User: The target is ribonuclease 3 from Pseudomonadota: MTTAAGWIERTLKYRFRDDQRLEQALTHRSAGGRHNERLEFLGDAVLGMIIAEVLYRHVPEASEGYLTRLRANLVRKETLAEIGAEMRLGDWLKLGTGELKSGGFRRASTLANGVEALLGAIYLDAGLGACRSAVERMYGERLRSLPPDQELKDPKTRLQELLQGRGLDLPDYALESASGEAHKRHFQVSCSVGALGFRTEASGRSRRQAEQRAAEAMIGKLGDD

The starting nanobody, numbered sequentially, is: EVQLVESGGGLVQPGGSLTLSCAASGFSRRVRFMAWYRQAPGKKRELVAGINFSGYGAYADSVKGRFTISRDNAKNSVYLQMNSLRAEDTAVYYCAADSPDESDPPDADNYWGQGTLVTVSS

A model of the two together, with the target as the first chain:
């Protein structure tokens, strides 16, 4: 089967009542016409609600902080892009010539938005129950095997807690360089744990991102021992 | 060895038609994106039409309604049906395919064919 409807039926076990809703969900703004941006807007809200509901039921002992970090992890653009790639969503997106030329069918943001747009379309077509079923199929093991809270905390916080647990001083972060134009800044930072003599370096598009990567590398260094 | 081989170019009268073909071989996986570009003398190479794996085609404004892109996924082939040809369609037409290797950088260049000349002249 080489139709979008067939693909959705195999992937999500869902058959649209109105195929125009599926066509709209798969139409990127660059292709013009009835594109998917408003469906993405709606789908974002639908997804957030369903994921919150699932987490409320599945981890009844979890603190609000843990629930918030779980939801953020599950609905972030990176996670949605992975889901879109697993579904091969890029094969079915309708993109204009400029977007096609630049590889839009592989772009993480485009894939993530498409997943949300699909959910918005399913919601309009058949309501929230259908969306729950679709989300469960899209997410699969991600909902059955939830990460522990420690893995969800940002690396700087994790490193701080790890060092404090060992009775050591907090890490020292230093900016080693910053380069590039304002819209393409490149930061390089170091992370040092003086008591152990360990040092890591990392880069990123913001100082914060680079610091997080340096902390993650330090955690890896400490865990190997 | 990856190869893209174009065929079907030639000399045609204004208002006439041609079909360009491109066969892709040597790819280890299915080719997702395929396209036709053209380059007229003294101009930059421009995208004429692109086609995704599902068969959805996108067209440059200058050729909409006159050109149709299609593909045969089993053969890794792409076609360009060109109707109502005009003098300004005269160019070397190139077949392009996206790299199928996911280990390539996101910005990796397309694979390109040698090109086939289309001349529209009285």
């Amino acid at each position: 089967m080489t139709t979008a409807a067939g693909w959705i039926e195999r992937t999500l076990k869902y058959r649209f009542r109105d195929d125009q809703r599926l066509e709209q969900a798969l139409t990127h703004r660059s292709a013009g016409g009835r594109h998917n941006e408003r469906l993405e807007f709606l789908g974002d809200a639908v997804l957030g609600m369903i994921i919150a509901e699932v987490l409320y039921r599945h981890v009844p002992e979890a603190s609000e902080g843990y629930l918030t970090r779980l939801r953020a992890n599950l609905v972030r653009k990176e996670t949605l892009a992975e889901i879109g790639a697993e579904m091969r969503l890029g094969d079915w997106l309708k993109l204009g010539t400029g977007e096609l030329k630049s590889g839009g069918f592989r772009r993480a943001s485009t894939l993530a938005n498409g997943v949300e747009a699909l959910l918005g379309a399913i919601y309009l077509d058949a309501g929230l129950g259908a969306c729950r079923s679709a989300v469960e199929r899209m997410y699969g093991e991600r909902l059955r095997s939830l990460p522990p809270d420690q893995e969800l905390k940002d690396p700087k916080t994790r490193l701080q807690e790890l060092l404090q647990g060992r009775g050591l001083d907090l890490p020292d972060y230093a900016l080693e360089s910053a380069s590039g134009e304002a819209h393409k800044r490149h930061f390089q930072v170091s992370c040092s744990v003086g008591a152990l003599g360990f040092r890591t370096e990392a880069s990123g598009r913001s100082r914060r991102q680079a610091e997080q990567r340096a902390a993650e590398a330090m955690i890896g260094k400490l865990g190997d021992d | 060895e990856v190869q893209l081989v174009e065929s079907g170019g030639g000399l045609v009268q204004p208002g006439g038609s041609l079909t360009l073909s491109c066969a892709a071989s040597g790819f280890s996986r299915r080719v997702r994106f395929m396209a036709w570009y053209r380059q007229a003398p003294g101009k930059k190479r421009e995208l004429v039409a692109g086609i995704n794996f599902s068969g959805y085609g996108a067209y440059a404004d200058s050729v909409k309604g006159r050109f149709t892109i299609s593909r045969d996924n089993a053969k890794n082939s792409v076609y360009l049906q060109m109707n109502s040809l005009r003098a300004e369609d005269t160019a070397v037409y190139y077949c392009a395919a996206d790299s199928p290797d996911e280990s390539d950088p996101p910005d990796a260049d397309n694979y390109w064919g040698q090109g086939t000349l289309v001349t529209v002249s009285s």

Reply: All structures and binding outcomes here are a model's in silico predictions, not measurements.

User: What does serine in place of the binder's Arg32, in CDR1, do?

Reply: It ranks higher and becomes the running best. The arginine lies against target Phe105, but close to the target's positive Arg88. Serine probably relieves that repulsion, and it hydrogen-bonds to target Arg88 and Asp91. Binder Arg30 also gains contacts with both.

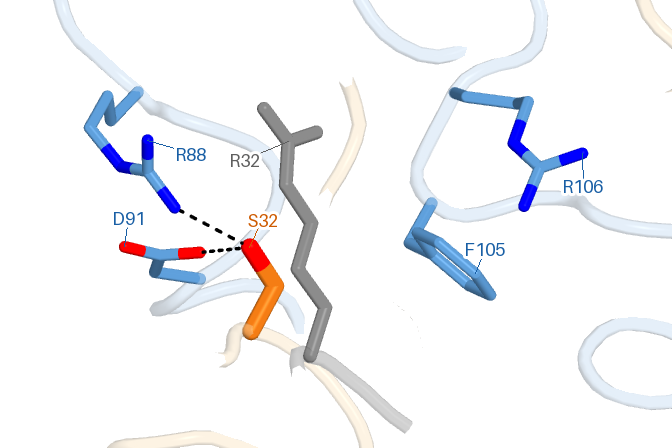
Serine in place of Arg32 near target Arg88, Asp91 and Phe105, with the old side chain gray, the new orange and the target's residues blue. Each close-up shows one of several predicted models, with close polar atoms joined by dashes; some don't hold up in repeat predictions, and the text doesn't count them.

User: And leucine in place of Asn52, in CDR2?

Reply: This variant is superior by the score and is carried forward. A hydrogen bond to the backbone of target Leu93 gives way to contact with target Leu100 and Phe105, a greasy patch that likely suits leucine. Binder Ser54 and Tyr56 gain hydrogen bonds to the target's backbone, though binder Phe53 loses one.

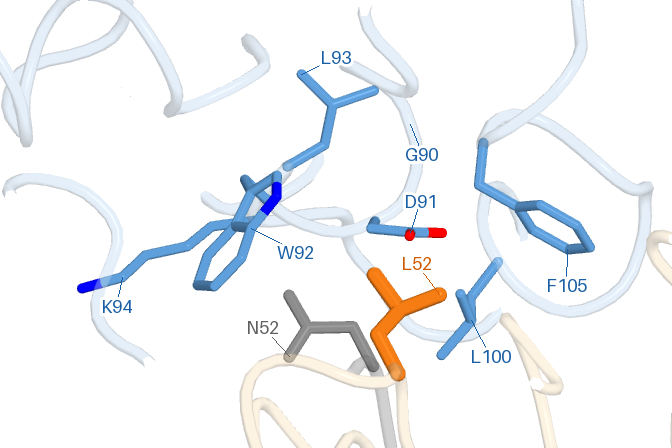
Leucine in place of Asn52, near target Leu93, Leu100 and Phe105.

User: What about serine in place of Arg30, tyrosine in place of Phe53, glycine in place of Pro106 and glutamate in place of Asn110?

Reply: Together they outperform the running best in silico and are kept. Ser30 retains a backbone hydrogen bond to target Arg88 without the repelling charge, and Gly106 in CDR3 makes one to target Arg106, which proline only grazed. Tyr53 meets target Asp91 and Trp92 as before, while Glu110 has no steady partner. No substitution can be credited alone.

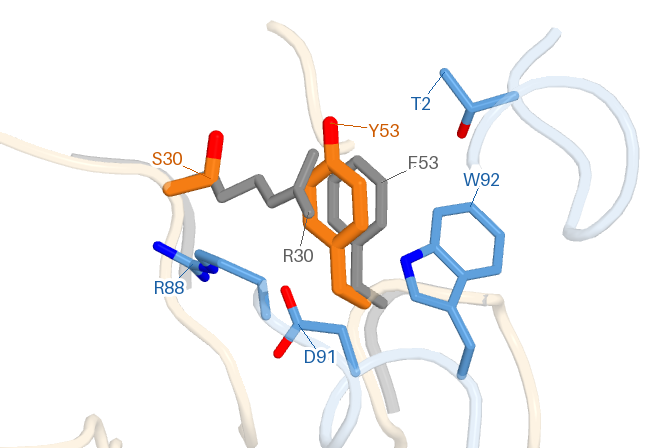
Tyrosine in place of Phe53 and serine in place of Arg30, near target Arg88, Asp91 and Trp92.

User: Phenylalanine in place of Tyr53, alanine in place of Gly57, arginine in place of Asp104 and valine in place of Pro105?

Reply: The variant ranks about level, so the running best stands. Val105 touches target Ala81, Ala108 and Leu111 instead of Ala85, and Phe53 keeps tyrosine's partners. Binder positions 57 and 104 make no lasting contact either way.

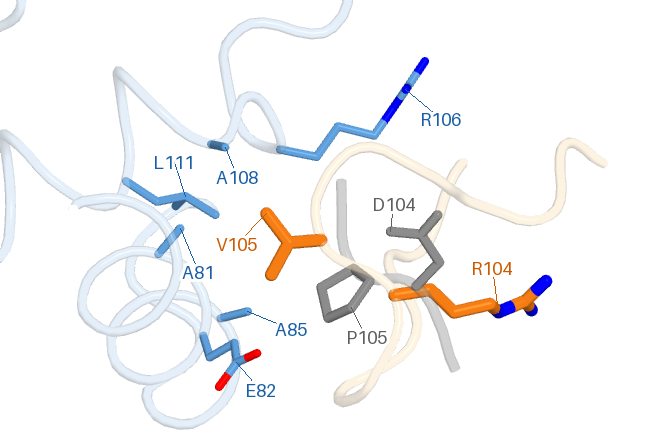
Valine in place of Pro105 and arginine in place of Asp104, with target Ala81, Ala108 and Leu111.

User: Asparagine in place of Ser32, leucine in place of Phe33, phenylalanine in place of Tyr53 and glutamate in place of Asp98?

Reply: This set ranks far lower and is dropped. Binder positions 30 and 32 lose their hydrogen bonds to target Arg88. Glu98 in CDR3 keeps the salt bridge to target Arg106 but leaves target Phe105. Any of these losses may contribute.

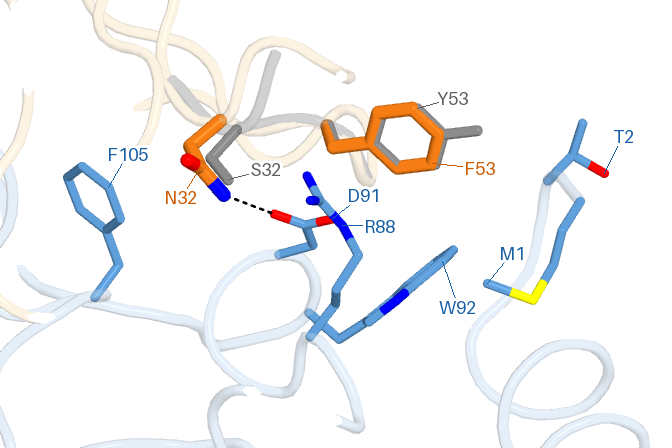
Asparagine in place of Ser32 and phenylalanine in place of Tyr53, near target Arg88, Asp91 and Trp92.

User: Leucine in place of Phe33, with serine in place of Asp101?

Reply: The pair ranks higher, giving a new running best. Leucine rests against target Leu100 and Phe105 just as phenylalanine does, and binder position 101 has no steady partner before or after. The contacts don't explain the gain.

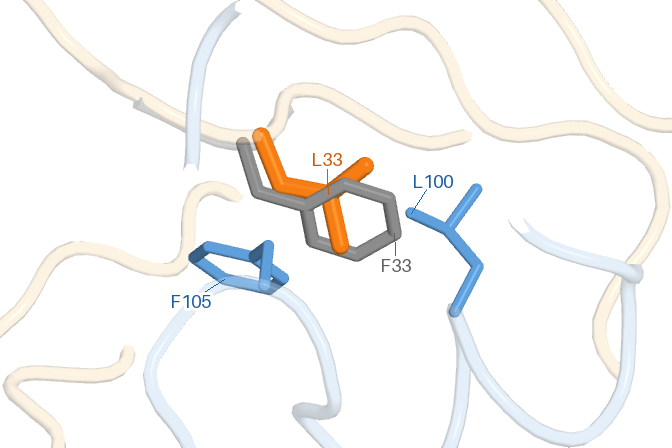
Leucine in place of Phe33, beside target Leu100 and Phe105.

User: How does proline in place of Val31, in CDR1, fare?

Reply: It underperforms in silico and is set aside. Either residue only brushes target Arg88, but binder Ser30 loses a hydrogen bond to that arginine, and binder Leu52 loses touch with target Asp91. Proline may shift the loop unfavorably in this background.

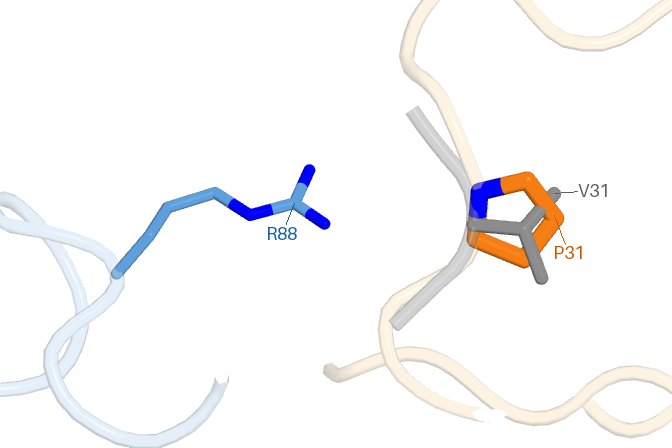
Proline in place of Val31, near target Arg88.

User: Glutamate in place of Asp98, by itself?

Reply: It is inferior by the score and is not kept. Contact with target Phe105 and the salt bridge to target Arg106 survive, but binder Pro100 moves from target Arg106 to Arg88. The extra methylene may displace CDR3.

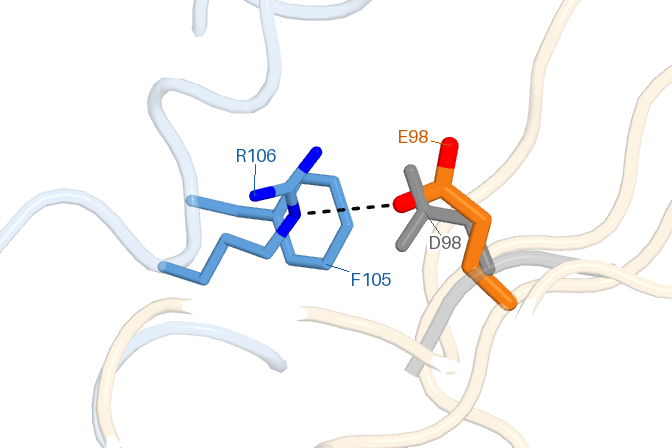
Glutamate in place of Asp98, beside target Phe105 and Arg106.

User: And that substitution with tyrosine in place of Asp107?

Reply: The variant ranks far below the running best, which stays. Binder Pro100 shifts the same way, and Tyr107 loses aspartate's faint contact with target Arg106. Removing a negative charge near that arginine may add to the cost.

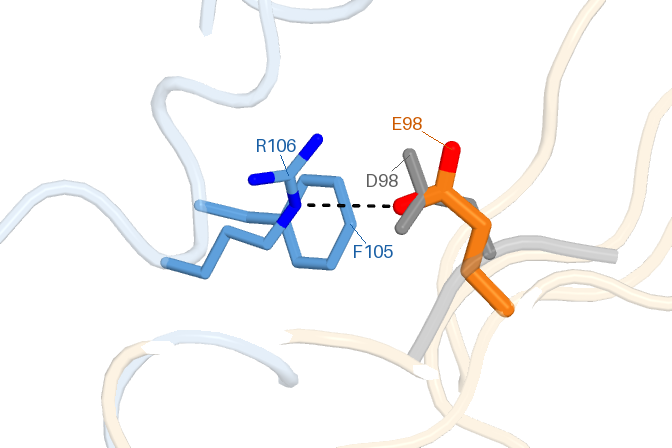
Glutamate in place of Asp98, with target Phe105 and Arg106.

User: Proline in place of Val31, leucine in place of Glu102 and arginine in place of Asp104?

Reply: This combination outperforms the running best in silico and replaces it. Leu102 in CDR3 lies against target Arg88, where glutamate had no steady contact. Pro31 still only skims that arginine, and Arg104 has no stable partner. Binder Asp98, Pro100 and Pro105 gain contacts, perhaps outweighing hydrogen bonds lost between CDR1 and target Arg88. The gain belongs to the set.

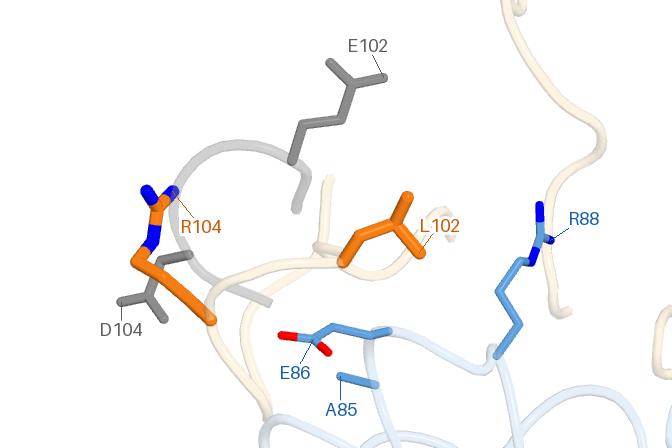
Leucine in place of Glu102 and arginine in place of Asp104, with target Ala85, Glu86 and Arg88, the old binder overlaid on the new pose.

User: Asparagine in place of Ser32, phenylalanine in place of Tyr53, alanine in place of Gly57 and aspartate in place of Gly106?

Reply: By the score this is far inferior, and it is discarded. Asp106 trades glycine's backbone hydrogen bonds with target Arg106 for a bond to the backbone of target Ala108, and other CDR3 contacts vanish. Phe53 loses target Trp92, while Asn32 keeps serine's partners. The loop may need glycine's flexibility, though that isn't isolated.

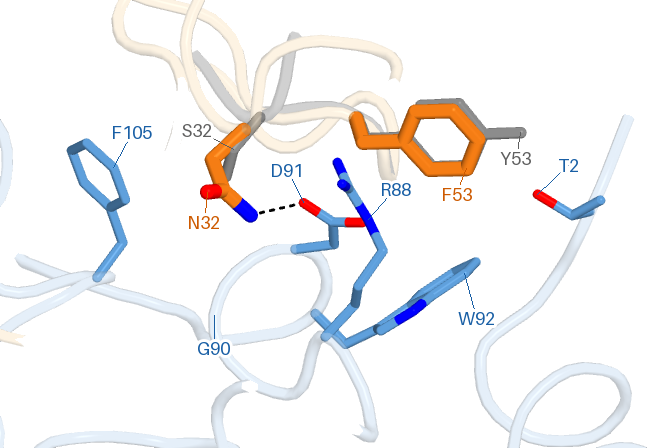
Asparagine in place of Ser32 and phenylalanine in place of Tyr53, near target Asp91, Trp92 and Phe105.

User: Lysine in place of Arg29, tyrosine in place of Ser32, phenylalanine in place of Leu33 and serine in place of Glu110?

Reply: They underperform by a wide margin in silico, and none is kept. Bulky Tyr32 gives up the hydrogen bond to target Asp91, and Ser110 loses a salt bridge that glutamate now makes with target Arg106. Both losses plausibly matter. Lys29 only grazes target Arg88, and Phe33 keeps leucine's partners.

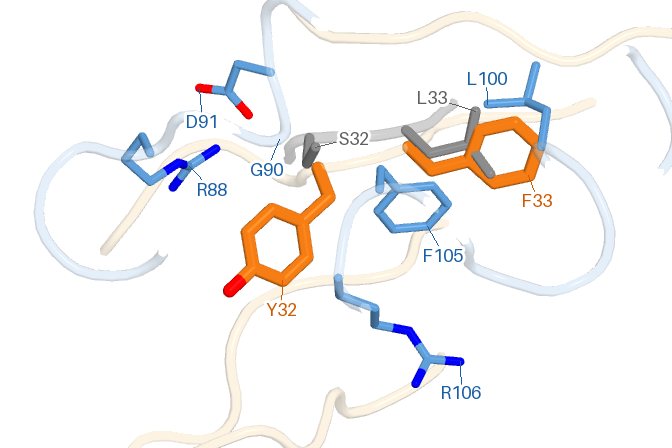
Tyrosine in place of Ser32 and phenylalanine in place of Leu33, near target Arg88, Asp91, Leu100 and Phe105.

User: Glycine in place of Arg29, arginine in place of Tyr56, and threonine in place of both Asp98 and Leu102?

Reply: This ranks much lower, leaving the running best unchanged. Neutral Thr98 cannot form the salt bridge to target Arg106, Arg56 loses target Leu95, and Thr102 scarcely reaches target Arg88. Gly29 removes a repelling charge near that residue, apparently without making up the difference.

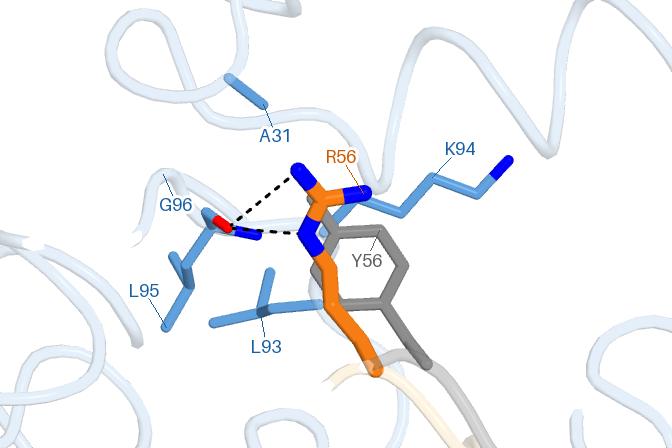
Arginine in place of Tyr56, near target Lys94 and Leu95.

User: Glutamate in place of Asp98 alone, on the current running best?

Reply: It ranks far lower and is rejected. The salt bridge persists, but snug contact with target Arg106 goes. Binder Pro100 also leaves target Phe105 and Arg106, and binder Leu102 leaves target Arg88. Length seems to matter here even when charge is preserved.

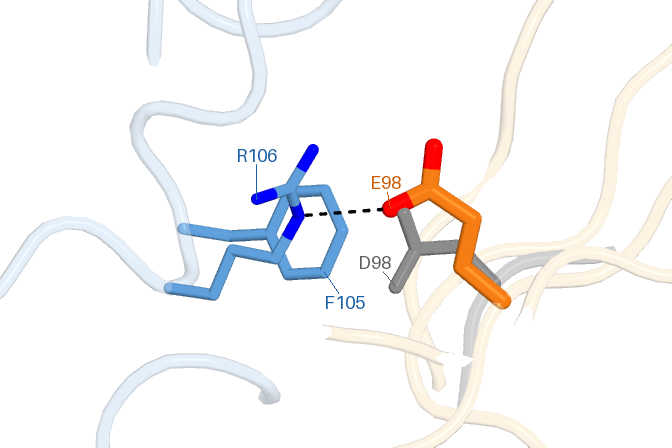
Glutamate in place of Asp98, near target Phe105 and Arg106.

User: Phenylalanine in place of Tyr53, glutamate in place of both Asp98 and Leu102, and valine in place of Pro105?

Reply: The variant is greatly inferior by the score and is dropped. Phe53 and Val105 keep the earlier contacts, but Glu102 loses target Arg88, and binder positions 98, 100 and 110 each lose an interaction with target Arg106. Glu98 alone could account for a large fall.

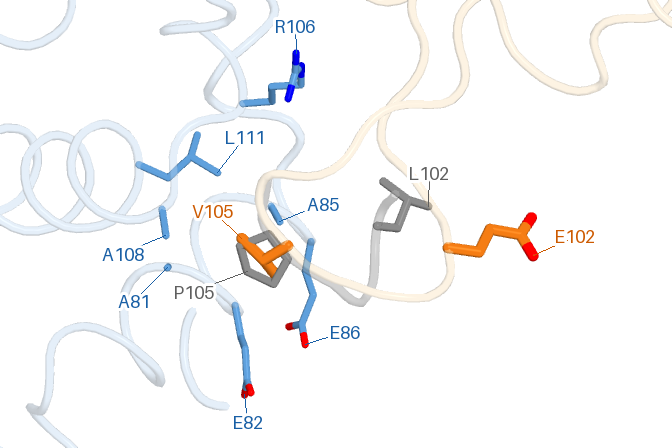
Valine in place of Pro105 and glutamate in place of Leu102, with target Ala81, Glu82, Ala85 and Arg88.

User: Which design ranks highest overall?

Reply: The variant that brings in Pro31, Leu102 and Arg104 ranks far above the start, with a confidently predicted interface: EVQLVESGGGLVQPGGSLTLSCAASGFSRSPSLMAWYRQAPGKKRELVAGILYSGYGAYADSVKGRFTISRDNAKNSVYLQMNSLRAEDTAVYYCAADSPSLSRPGDADEYWGQGTLVTVSS

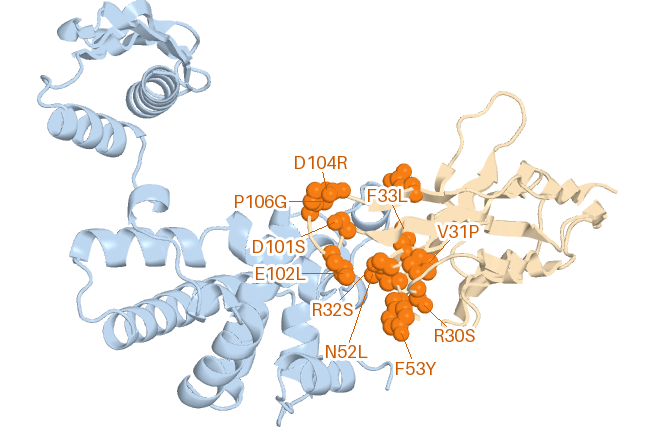
The final complex, target pale blue and binder pale orange, with side chains that differ from the start as orange spheres.

User: What does this target want from a binder?

Reply: The predictions favor nonpolar side chains at binder positions 33 and 52, here leucines, against target Leu100 and Phe105. They favor a small hydrogen-bonding serine at 32 for target Asp91, and aromatic residues at 53 and 56 along the target stretch from Asp91 to Leu95.

In CDR3, they favor the short, acidic Asp98 facing target Arg106, supported by binder Pro100, Gly106 and Glu110, with Leu102 against target Arg88. Of these preferences, only those at 32, 52 and 98 rest on single substitutions.

They argue against lengthening Asp98 to glutamate, placing arginine at 32 beside target Arg88 and, less certainly, other bulk at 32 or changes that loosen CDR3 around target Arg106.